# A Nanobody on the Acidic Helices of a CHAD Domain

Let's begin with the surface. The nanobody covered a face built from helices, crowded with glutamates and one aspartate. Among those acids sat a few greasy side chains, a histidine and two arginines. A binder here had to answer a lot of negative charge and also find the oily patches.

The target was a CHAD domain-containing protein from an unclassified member of the Planctomycetota. Every structure and every outcome below came out of a computer model; none has been tested in the laboratory.

Target sequence: MSTSLLDAPPTYRYKDVIELLRERGIWAKIKRLLIVRDAIDKALKGSRPYLELLEKDIHRVEDISQLKHIRSDLRTFIEELHCILELCEKTIAVKVFLKSLLPELRQTCERLEDLLENVELALSPTFKRSVEQALGELPPDVSSRAKEELNEWLHHS

Starting nanobody: DVQLVESGGGVVQPGGSLRLSCVASGYTPGIILTGWYRQAPGKEREKVAHIRRYGSPKYADSAKGRFTISRDESKNTVYLQMNSLRPEDTAAYYCRAFDFKTGVNYWGQGTLVTVSS

In silico complex, binder last:
Amino acid sequence: MSTSLLDAPPTYRYKDVIELLRERGIWAKIKRLLIVRDAIDKALKGSRPYLELLEKDIHRVEDISQLKHIRSDLRTFIEELHCILELCEKTIAVKVFLKSLLPELRQTCERLEDLLENVELALSPTFKRSVEQALGELPPDVSSRAKEELNEWLHHS
Amino acid sequence: DVQLVESGGGVVQPGGSLRLSCVASGYTPGIILTGWYRQAPGKEREKVAHIRRYGSPKYADSAKGRFTISRDESKNTVYLQMNSLRPEDTAAYYCRAFDFKTGVNYWGQGTLVTVSS
């Protein structure tokens, strides 16, 4: 039933919105801000199922290649949202036009950043998990000192 | 390269206050989260609070209501105001910064907080 996380691509790309926000021209800006607002609203709504799926199922992703792909997608989305939020902070017209969407933009950014931390943890502890598994498999007669040294190394790297 | 330097630790009586500072140098634009962690002797390191570039501060349950994290972007400094301190807060406190573009975590060397009567 569930689509694979690799098969559930983001439903919208924020890059095009960023380019529209940066173009010059007063009347073009007004028309583009209306288009941008609608596009951002649609992107937030379209990405919501992907975020919910990922938040539910990220702990089930064991394939390192899949985790790296998800990491790359998360980094891209976070960077794009940061660009939008930065433009809102630095440009009063953009901030006013996007005011009603700012809470959801910030919340989505926080959710993506939380997901990225989880993915980084899953990728970063691959070696740590291997060491933890090996520690649990060591014979009972292995020195407690050796186990302590490995555990200290594991928690300080 | 990013370097984090903590300060503000010390010895304080229960009920007292301390303000920790974490000054970052070598800033990268990928750093999105700065936070405080603590480690008491014999315990695992635990998150205390963090602040995101574009989000609200978040706190561990043990810190809510007593600690406040804040950021001064002009000084590349993150603060942890600790009020109503308890002996259980005795620990080494570490600053962490996370770069989302590289996945690299940066840690300071720590500042010691001792709460004793």

Residues are numbered sequentially along each chain, not by an antibody scheme. The starting design was our first baseline, and each design was compared with the baseline of its moment.

## The basic side chains of CDR2 and CDR3

The first design carried two changes, Arg52→Lys in CDR2 and Lys101→Arg in CDR3. Arg52 packed on the target's Glu110 and Glu113 and formed salt bridges with Glu113 and Asp114, while Lys101 paired with Glu79. Predicted affinity stayed about level, so the baseline stood. Lys52 kept the salt bridge with Asp114 and hydrogen-bonded to the backbone of Glu110; Arg101 kept Glu79. Both swaps preserved positive charge, which probably explains the small effect.

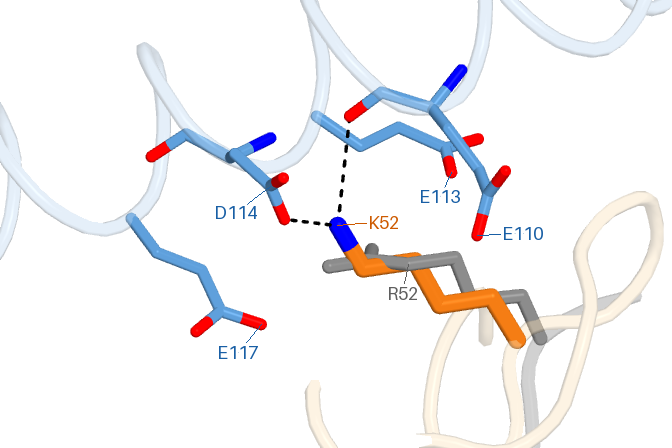
Close-up of Arg52→Lys near the target's Glu110, Glu113, Asp114 and Glu117, with the old side chain gray, the new one orange and target residues blue. Dashes in these pictures mark polar contacts in a single prediction; the description keeps to bonds found in a majority of the models.

Next came Tyr54→Asp and Ser56→Ile, both in CDR2. Tyr54 packed on the target's His82, Leu85 and Glu89, and the backbone of Ser56 hydrogen-bonded to Glu110. This design was predicted to bind far more weakly, and the baseline was kept. The model found no placement it could trust, so there were no new contacts to read. Asp54 would have put negative charge among acids, a likely problem, though Ile56 may have contributed.

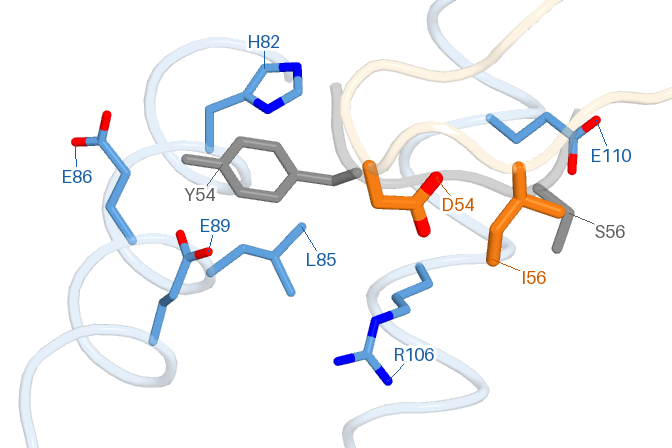
Close-up of Tyr54→Asp and Ser56→Ile, with the target's His82, Leu85, Glu86, Glu89, Arg106 and Glu110.

The next design combined Arg52→Lys, Tyr54→Phe and Pro57→Ile. Arg52 and Tyr54 had the contacts just described; Pro57 had no lasting contact with the target. The calculation disfavored this design, and the baseline held. The binder shifted: Phe54 now packed on Leu85, Arg106, Cys109 and Glu110, Lys52 no longer made a salt bridge, and Lys58 lost its own with Glu110. The lost charge pairing may account for the drop, but three changes came together.

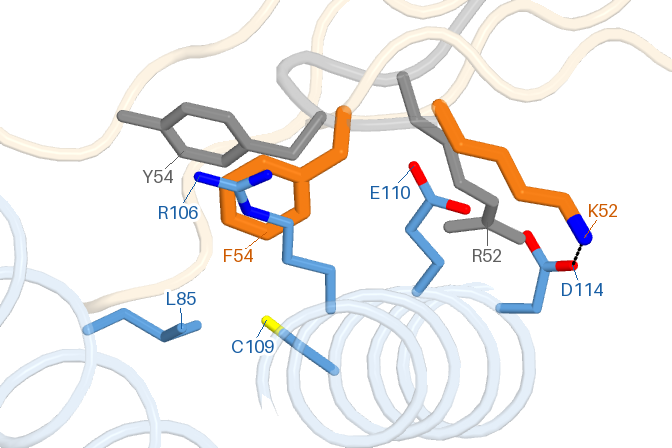
Close-up of Tyr54→Phe and Arg52→Lys, the old binder laid onto the new pose, with the target's Leu85, Arg106, Cys109, Glu110 and Asp114.

## CDR1 and its neighbors

Then we had Leu33→Met in CDR1, Gly55→Ala in CDR2 and Phe98→Tyr in CDR3. Leu33 grazed the target's Glu117, Gly55 grazed Glu110, and Phe98 packed on Glu117. The calculation saw almost no difference, and the baseline remained. Tyr98 moved its contacts to Glu120, adding a hydrogen bond, and Ala55 packed on Glu110. Tyrosine keeps the aromatic ring of phenylalanine, which may be why the swap was tolerated.

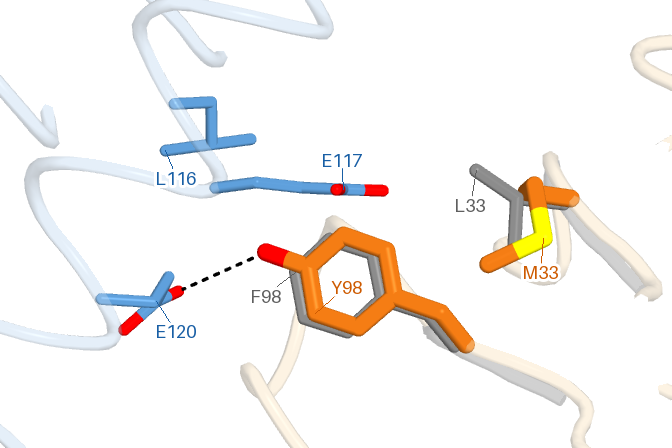
Close-up of Phe98→Tyr and Leu33→Met, with the target's Leu116, Glu117 and Glu120.

Back in CDR2, the following design paired Gly55→Lys with Lys58→His. Gly55 only brushed the target's Glu110, while Lys58 held that same glutamate in a salt bridge. This was expected to be a far weaker binder, and the baseline did not move. No reliable placement emerged. Histidine is mostly uncharged at neutral pH, so the pairing with Glu110 was probably weakened, but the bulkier Lys55 could equally have been at fault.

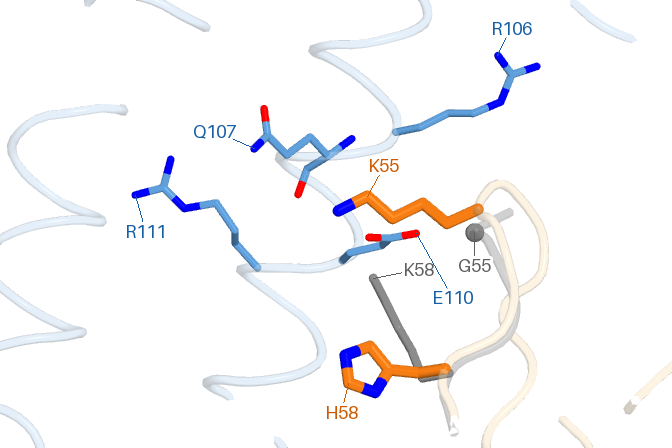
Close-up of Gly55→Lys and Lys58→His, the variant laid onto the earlier design's pose, with the target's Arg106, Gln107, Glu110 and Arg111.

The next three changes were Ile32→Val and Leu33→Val in CDR1, with Lys101→Arg in CDR3. Ile32 packed on the target's His82 and Glu113, Leu33 skimmed Glu117, and Lys101 bridged to Glu79. Predicted affinity increased, and this design became the new baseline. All three positions kept the same partners, so the contacts do not explain the gain. The valines were slightly smaller but still greasy; none of the changes was tested alone.

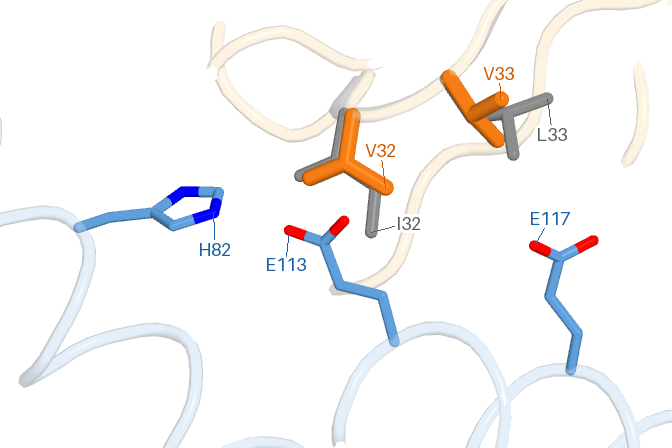
Close-up of Ile32→Val and Leu33→Val, with the target's His82, Glu113 and Glu117.

## The aromatic anchors

Now two aromatics changed at once: Tyr54→Gln in CDR2 and Phe100→Ile in CDR3. Tyr54 still packed on the target's His82, Leu85 and Glu89. Phe100 packed on Arg75, Ile78, Glu79 and Leu116, and its backbone hydrogen-bonded to Arg75. The calculation strongly disfavored the pair, leaving the baseline in place. The complex had no dependable pose. Both changes removed an aromatic ring, a plausible cause, but the two losses cannot be separated.

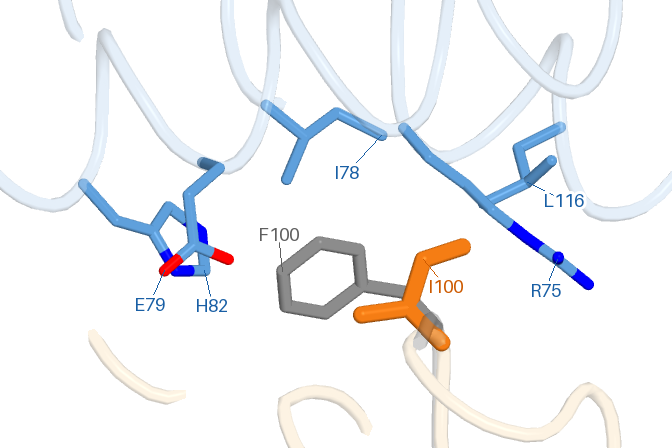
Close-up of Phe100→Ile, the variant laid onto the earlier design's pose, with the target's Arg75, Ile78, Glu79, His82 and Leu116.

Arg52→Tyr and Tyr54→Lys followed. In this baseline Arg52 formed salt bridges with the target's Glu113, Asp114 and Glu117, and Tyr54 had the same packing as before. The design was predicted to bind much more weakly, so it was not carried forward. Again the model could not settle on a pose. Tyr52 could not replace arginine's charge, and Lys54 gave up an aromatic ring; either may have hurt.

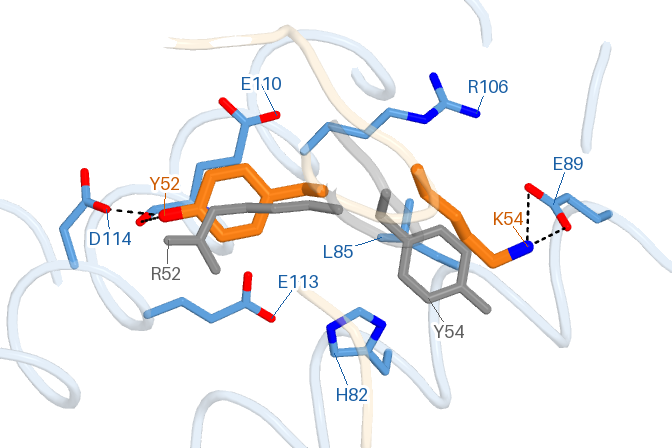
Close-up of Arg52→Tyr and Tyr54→Lys, with the target's His82, Leu85, Glu89, Arg106, Glu110, Glu113 and Asp114.

In CDR3, we then looked at Phe98→Val with Thr102→Trp. Phe98 packed on the target's Leu116, Glu117 and Glu120, and Thr102 lightly touched Arg75. Predicted affinity decreased sharply, and the baseline survived. There was no trustworthy arrangement to inspect. Valine offers less surface than phenylalanine, and tryptophan is far bulkier than threonine, so size is a reasonable suspect at both positions.

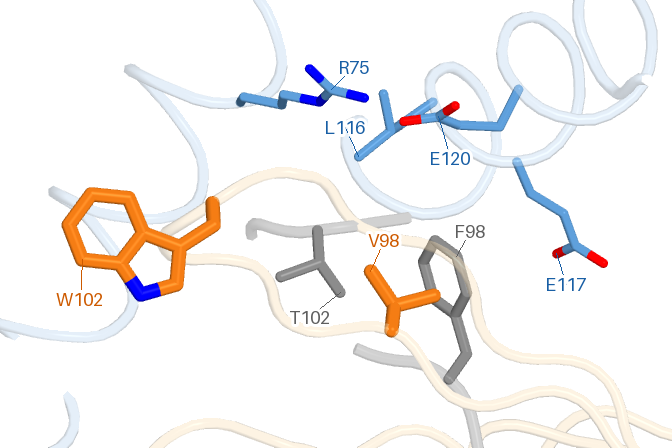
Close-up of Phe98→Val and Thr102→Trp, with the target's Arg75, Leu116, Glu117 and Glu120.

## CDR2 revisited

Arg52→Lys and Pro57→Ile returned, this time with Tyr54 left alone. Arg52 packed on the target's Glu110 and Glu113 and bridged to Glu113, Asp114 and Glu117; Pro57 had no steady contact. The calculation favored this design, which became the baseline. Lys52 kept its salt bridges with Glu113 and Asp114. Elsewhere Tyr54 packed on Arg106 instead of Glu89, and Ser56 gained a hydrogen bond to Glu110. Preserved charge fits the tolerance of lysine, but the contacts do not show which change brought the gain.

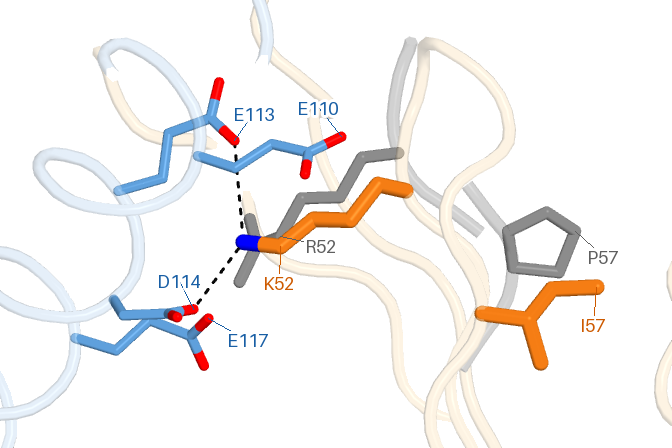
Close-up of Arg52→Lys and Pro57→Ile, with the target's Glu110, Glu113, Asp114 and Glu117.

The next design joined Val33→Leu, a return to the starting residue, with Tyr54→Gly and Phe100→Trp. Val33 brushed the target's Glu117. Tyr54 packed on His82, Leu85 and Arg106; Phe100 packed on Ile78, Glu79, His82 and Leu116, with its backbone bonded to Arg75. This was expected to be a much weaker binder, and the baseline stayed. No pose could be relied on. Glycine has no side chain to cover the surface Tyr54 had covered, a likely part of the loss.

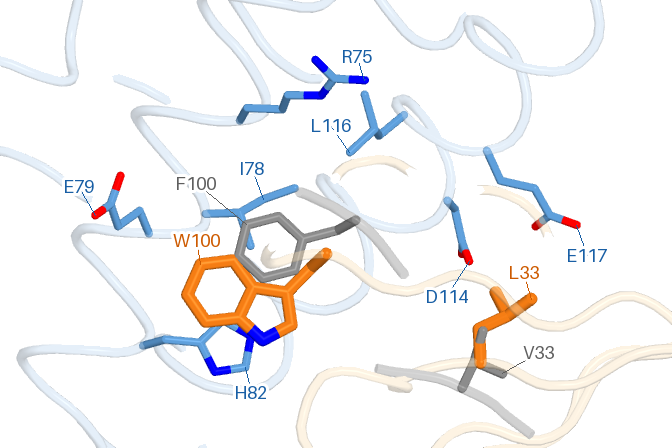
Close-up of Phe100→Trp and Val33→Leu, with the target's Arg75, Ile78, Glu79, His82, Asp114, Leu116 and Glu117.

## The CDR3 tip and its partners

Arg101→Tyr and Gly103→Ser came next. Arg101 held the target's Glu79 in a salt bridge, and Gly103 lay close to Arg75 and Glu120. The design was predicted to bind far more weakly, and the baseline was retained. Here there was a pose to read: Tyr101 packed on and hydrogen-bonded to His82, but the salt bridge was gone. Tyr54 also lost His82, and Ser56 lost Glu110. Losing a positive charge beside an acid probably mattered.

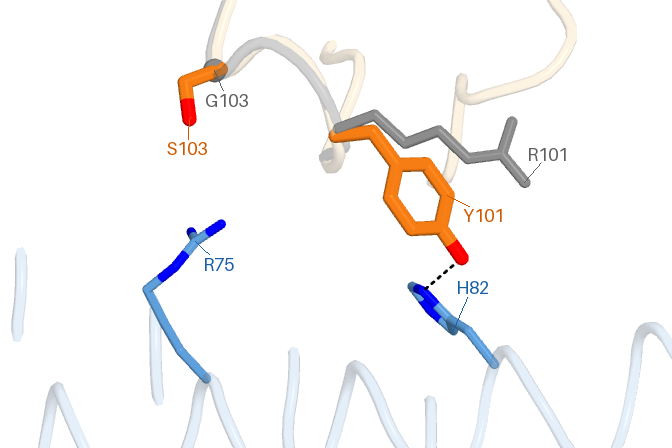
Close-up of Arg101→Tyr and Gly103→Ser, the old binder laid onto the new pose, with the target's Arg75 and His82.

Then came Arg53→His, Tyr54→Phe and Phe100→Trp. Arg53 made only light contact with the target's His82 and Glu86, while Tyr54 and Phe100 kept the contacts described for this baseline. The calculation came out heavily against the design, and the baseline was unchanged. Trp100 still packed widely, yet its backbone bond to Arg75 was missing, and Phe54 no longer packed on His82. Those losses may have contributed, but they hardly seem to explain so large a drop.

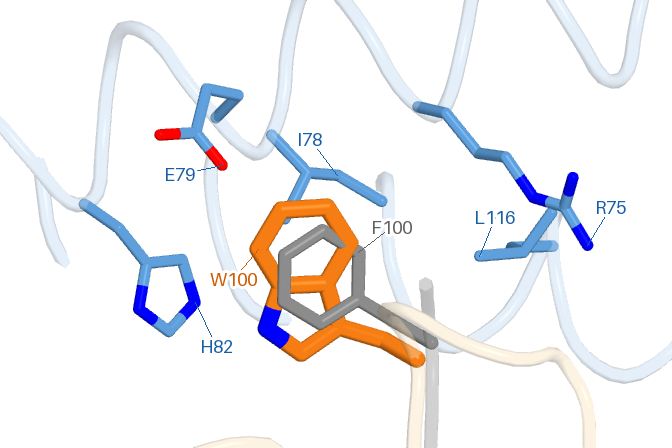
Close-up of Phe100→Trp, with the target's Arg75, Ile78, Glu79, His82 and Leu116.

Val32→Ile, another return to the starting residue, was combined with Lys52→Tyr and Arg53→Lys. Val32 packed on the target's His82 and Glu113, Lys52 bridged to Glu113 and Asp114, and Arg53 barely reached His82 and Glu86. Predicted affinity fell steeply, so the baseline stood. No convincing pose appeared. The loss of positive charge at position 52 is the likeliest reason, though the design does not isolate it.

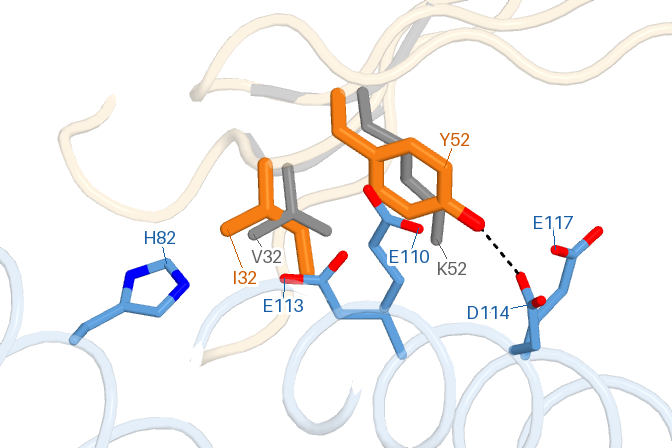
Close-up of Lys52→Tyr and Val32→Ile, with the target's His82, Glu110, Glu113, Asp114 and Glu117.

In CDR3, Phe100→Val was joined by Thr102→Leu. Phe100 had its usual packing on the target's Ile78, Glu79, His82 and Leu116, and the backbones of both residues hydrogen-bonded to Arg75. This design too was predicted to be a far weaker binder, and the baseline held. The model gave no firm placement. Valine is smaller than phenylalanine and lacks its ring, so packing probably suffered; the share owed to Leu102 is unknown.

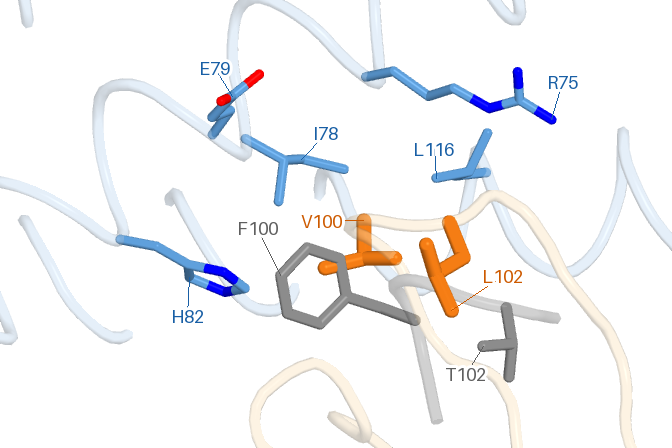
Close-up of Phe100→Val and Thr102→Leu, with the target's Arg75, Ile78, Glu79, His82 and Leu116.

Tyr54→Phe was then paired with Lys58→Leu. Tyr54 packed on the target's His82, Leu85 and Arg106; Lys58 had no steady contact in this baseline. The calculation strongly disfavored the design, and the baseline was kept. Phe54 lost His82 but gained Cys109 and Glu110, including a backbone hydrogen bond. The contacts do not account for the size of the fall, though removing a positive charge at position 58 may have hurt near so many acids.

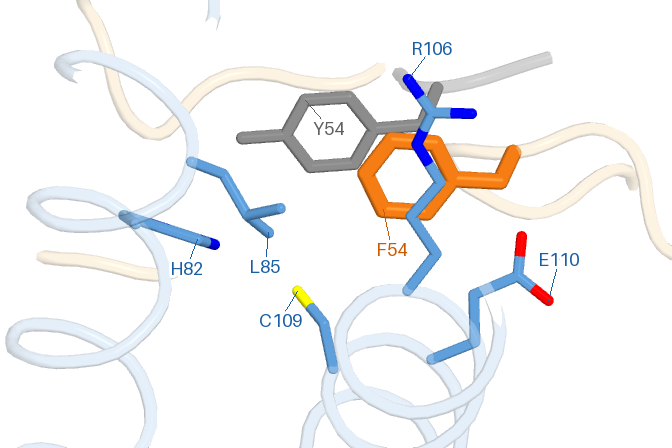
Close-up of Tyr54→Phe, with the target's His82, Leu85, Arg106, Cys109 and Glu110.

Three changes came next: Lys52→Asn, Tyr54→Trp and Thr102→Ile. Lys52 bridged to the target's Glu113 and Asp114, Tyr54 packed on His82, Leu85 and Arg106, and the backbone of Thr102 bonded to Arg75. Predicted affinity dropped by a wide margin, and the baseline remained. No pose was dependable. Asparagine is polar but uncharged, so lost salt bridges are a likely factor, with the other two changes still in question.

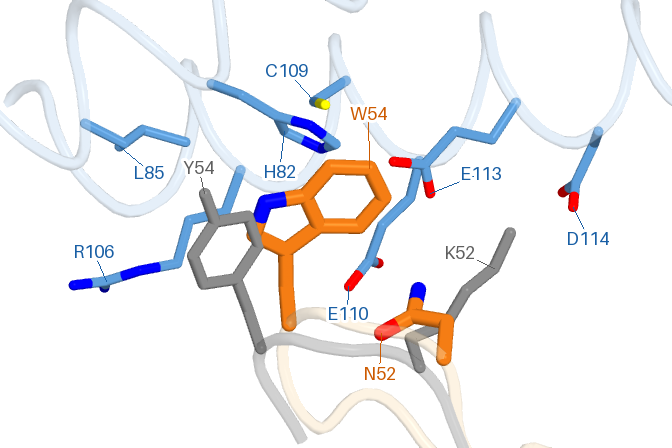
Close-up of Tyr54→Trp and Lys52→Asn, the variant laid onto the earlier design's pose, with the target's His82, Leu85, Arg106, Cys109, Glu110, Glu113 and Asp114.

## The assembled interface

That left the design with Val32, Val33, Lys52, Ile57 and Arg101 as the overall best. It was predicted to bind far more tightly than the starting nanobody, with moderate confidence in its modelled interface.

Final sequence: DVQLVESGGGVVQPGGSLRLSCVASGYTPGIVVTGWYRQAPGKEREKVAHIKRYGSIKYADSAKGRFTISRDESKNTVYLQMNSLRPEDTAAYYCRAFDFRTGVNYWGQGTLVTVSS

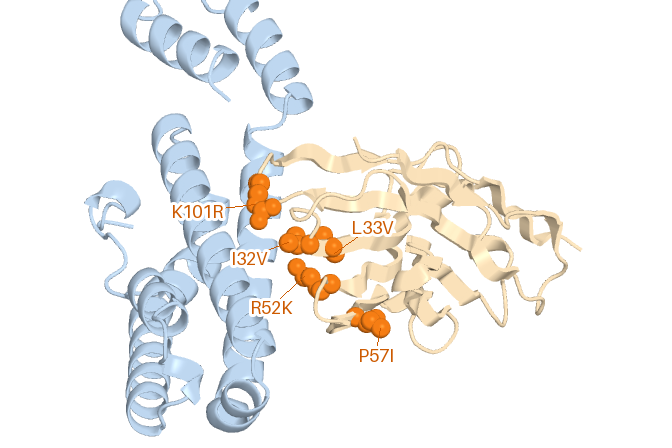
The whole final complex, with the target pale blue, the binder pale orange and the side chains that differ from the start shown as orange spheres.

## What this target wants from a binder

The predictions favor positive charge facing the target's acids. At binder position 52, lysine and arginine both served, while tyrosine and asparagine appeared only in designs that fell sharply. Position 101 also accepted either basic residue, opposite Glu79; tyrosine there fared badly alongside Ser103. Arg96, paired with Glu117, was never changed, so its importance is untested. Lys58 is worth keeping, since histidine and leucine both came in much weaker designs.

They also favor keeping two aromatics. Every replacement of Tyr54, even by phenylalanine or tryptophan, came in a weaker design, and so did isoleucine, valine and tryptophan in place of Phe100. None was tested alone, so these are strong hints, not proof. Position 98 seemed to accept phenylalanine or tyrosine; valine appeared only in a failing pair.

Small greasy residues suited CDR1, where valines at 32 and 33 were part of a gain. Thr102 is best left alone, as tryptophan, leucine and isoleucine all arrived in much weaker designs. Above all, the predictions advise against adding negative charge to this acidic face, or trading a basic contact for a neutral one.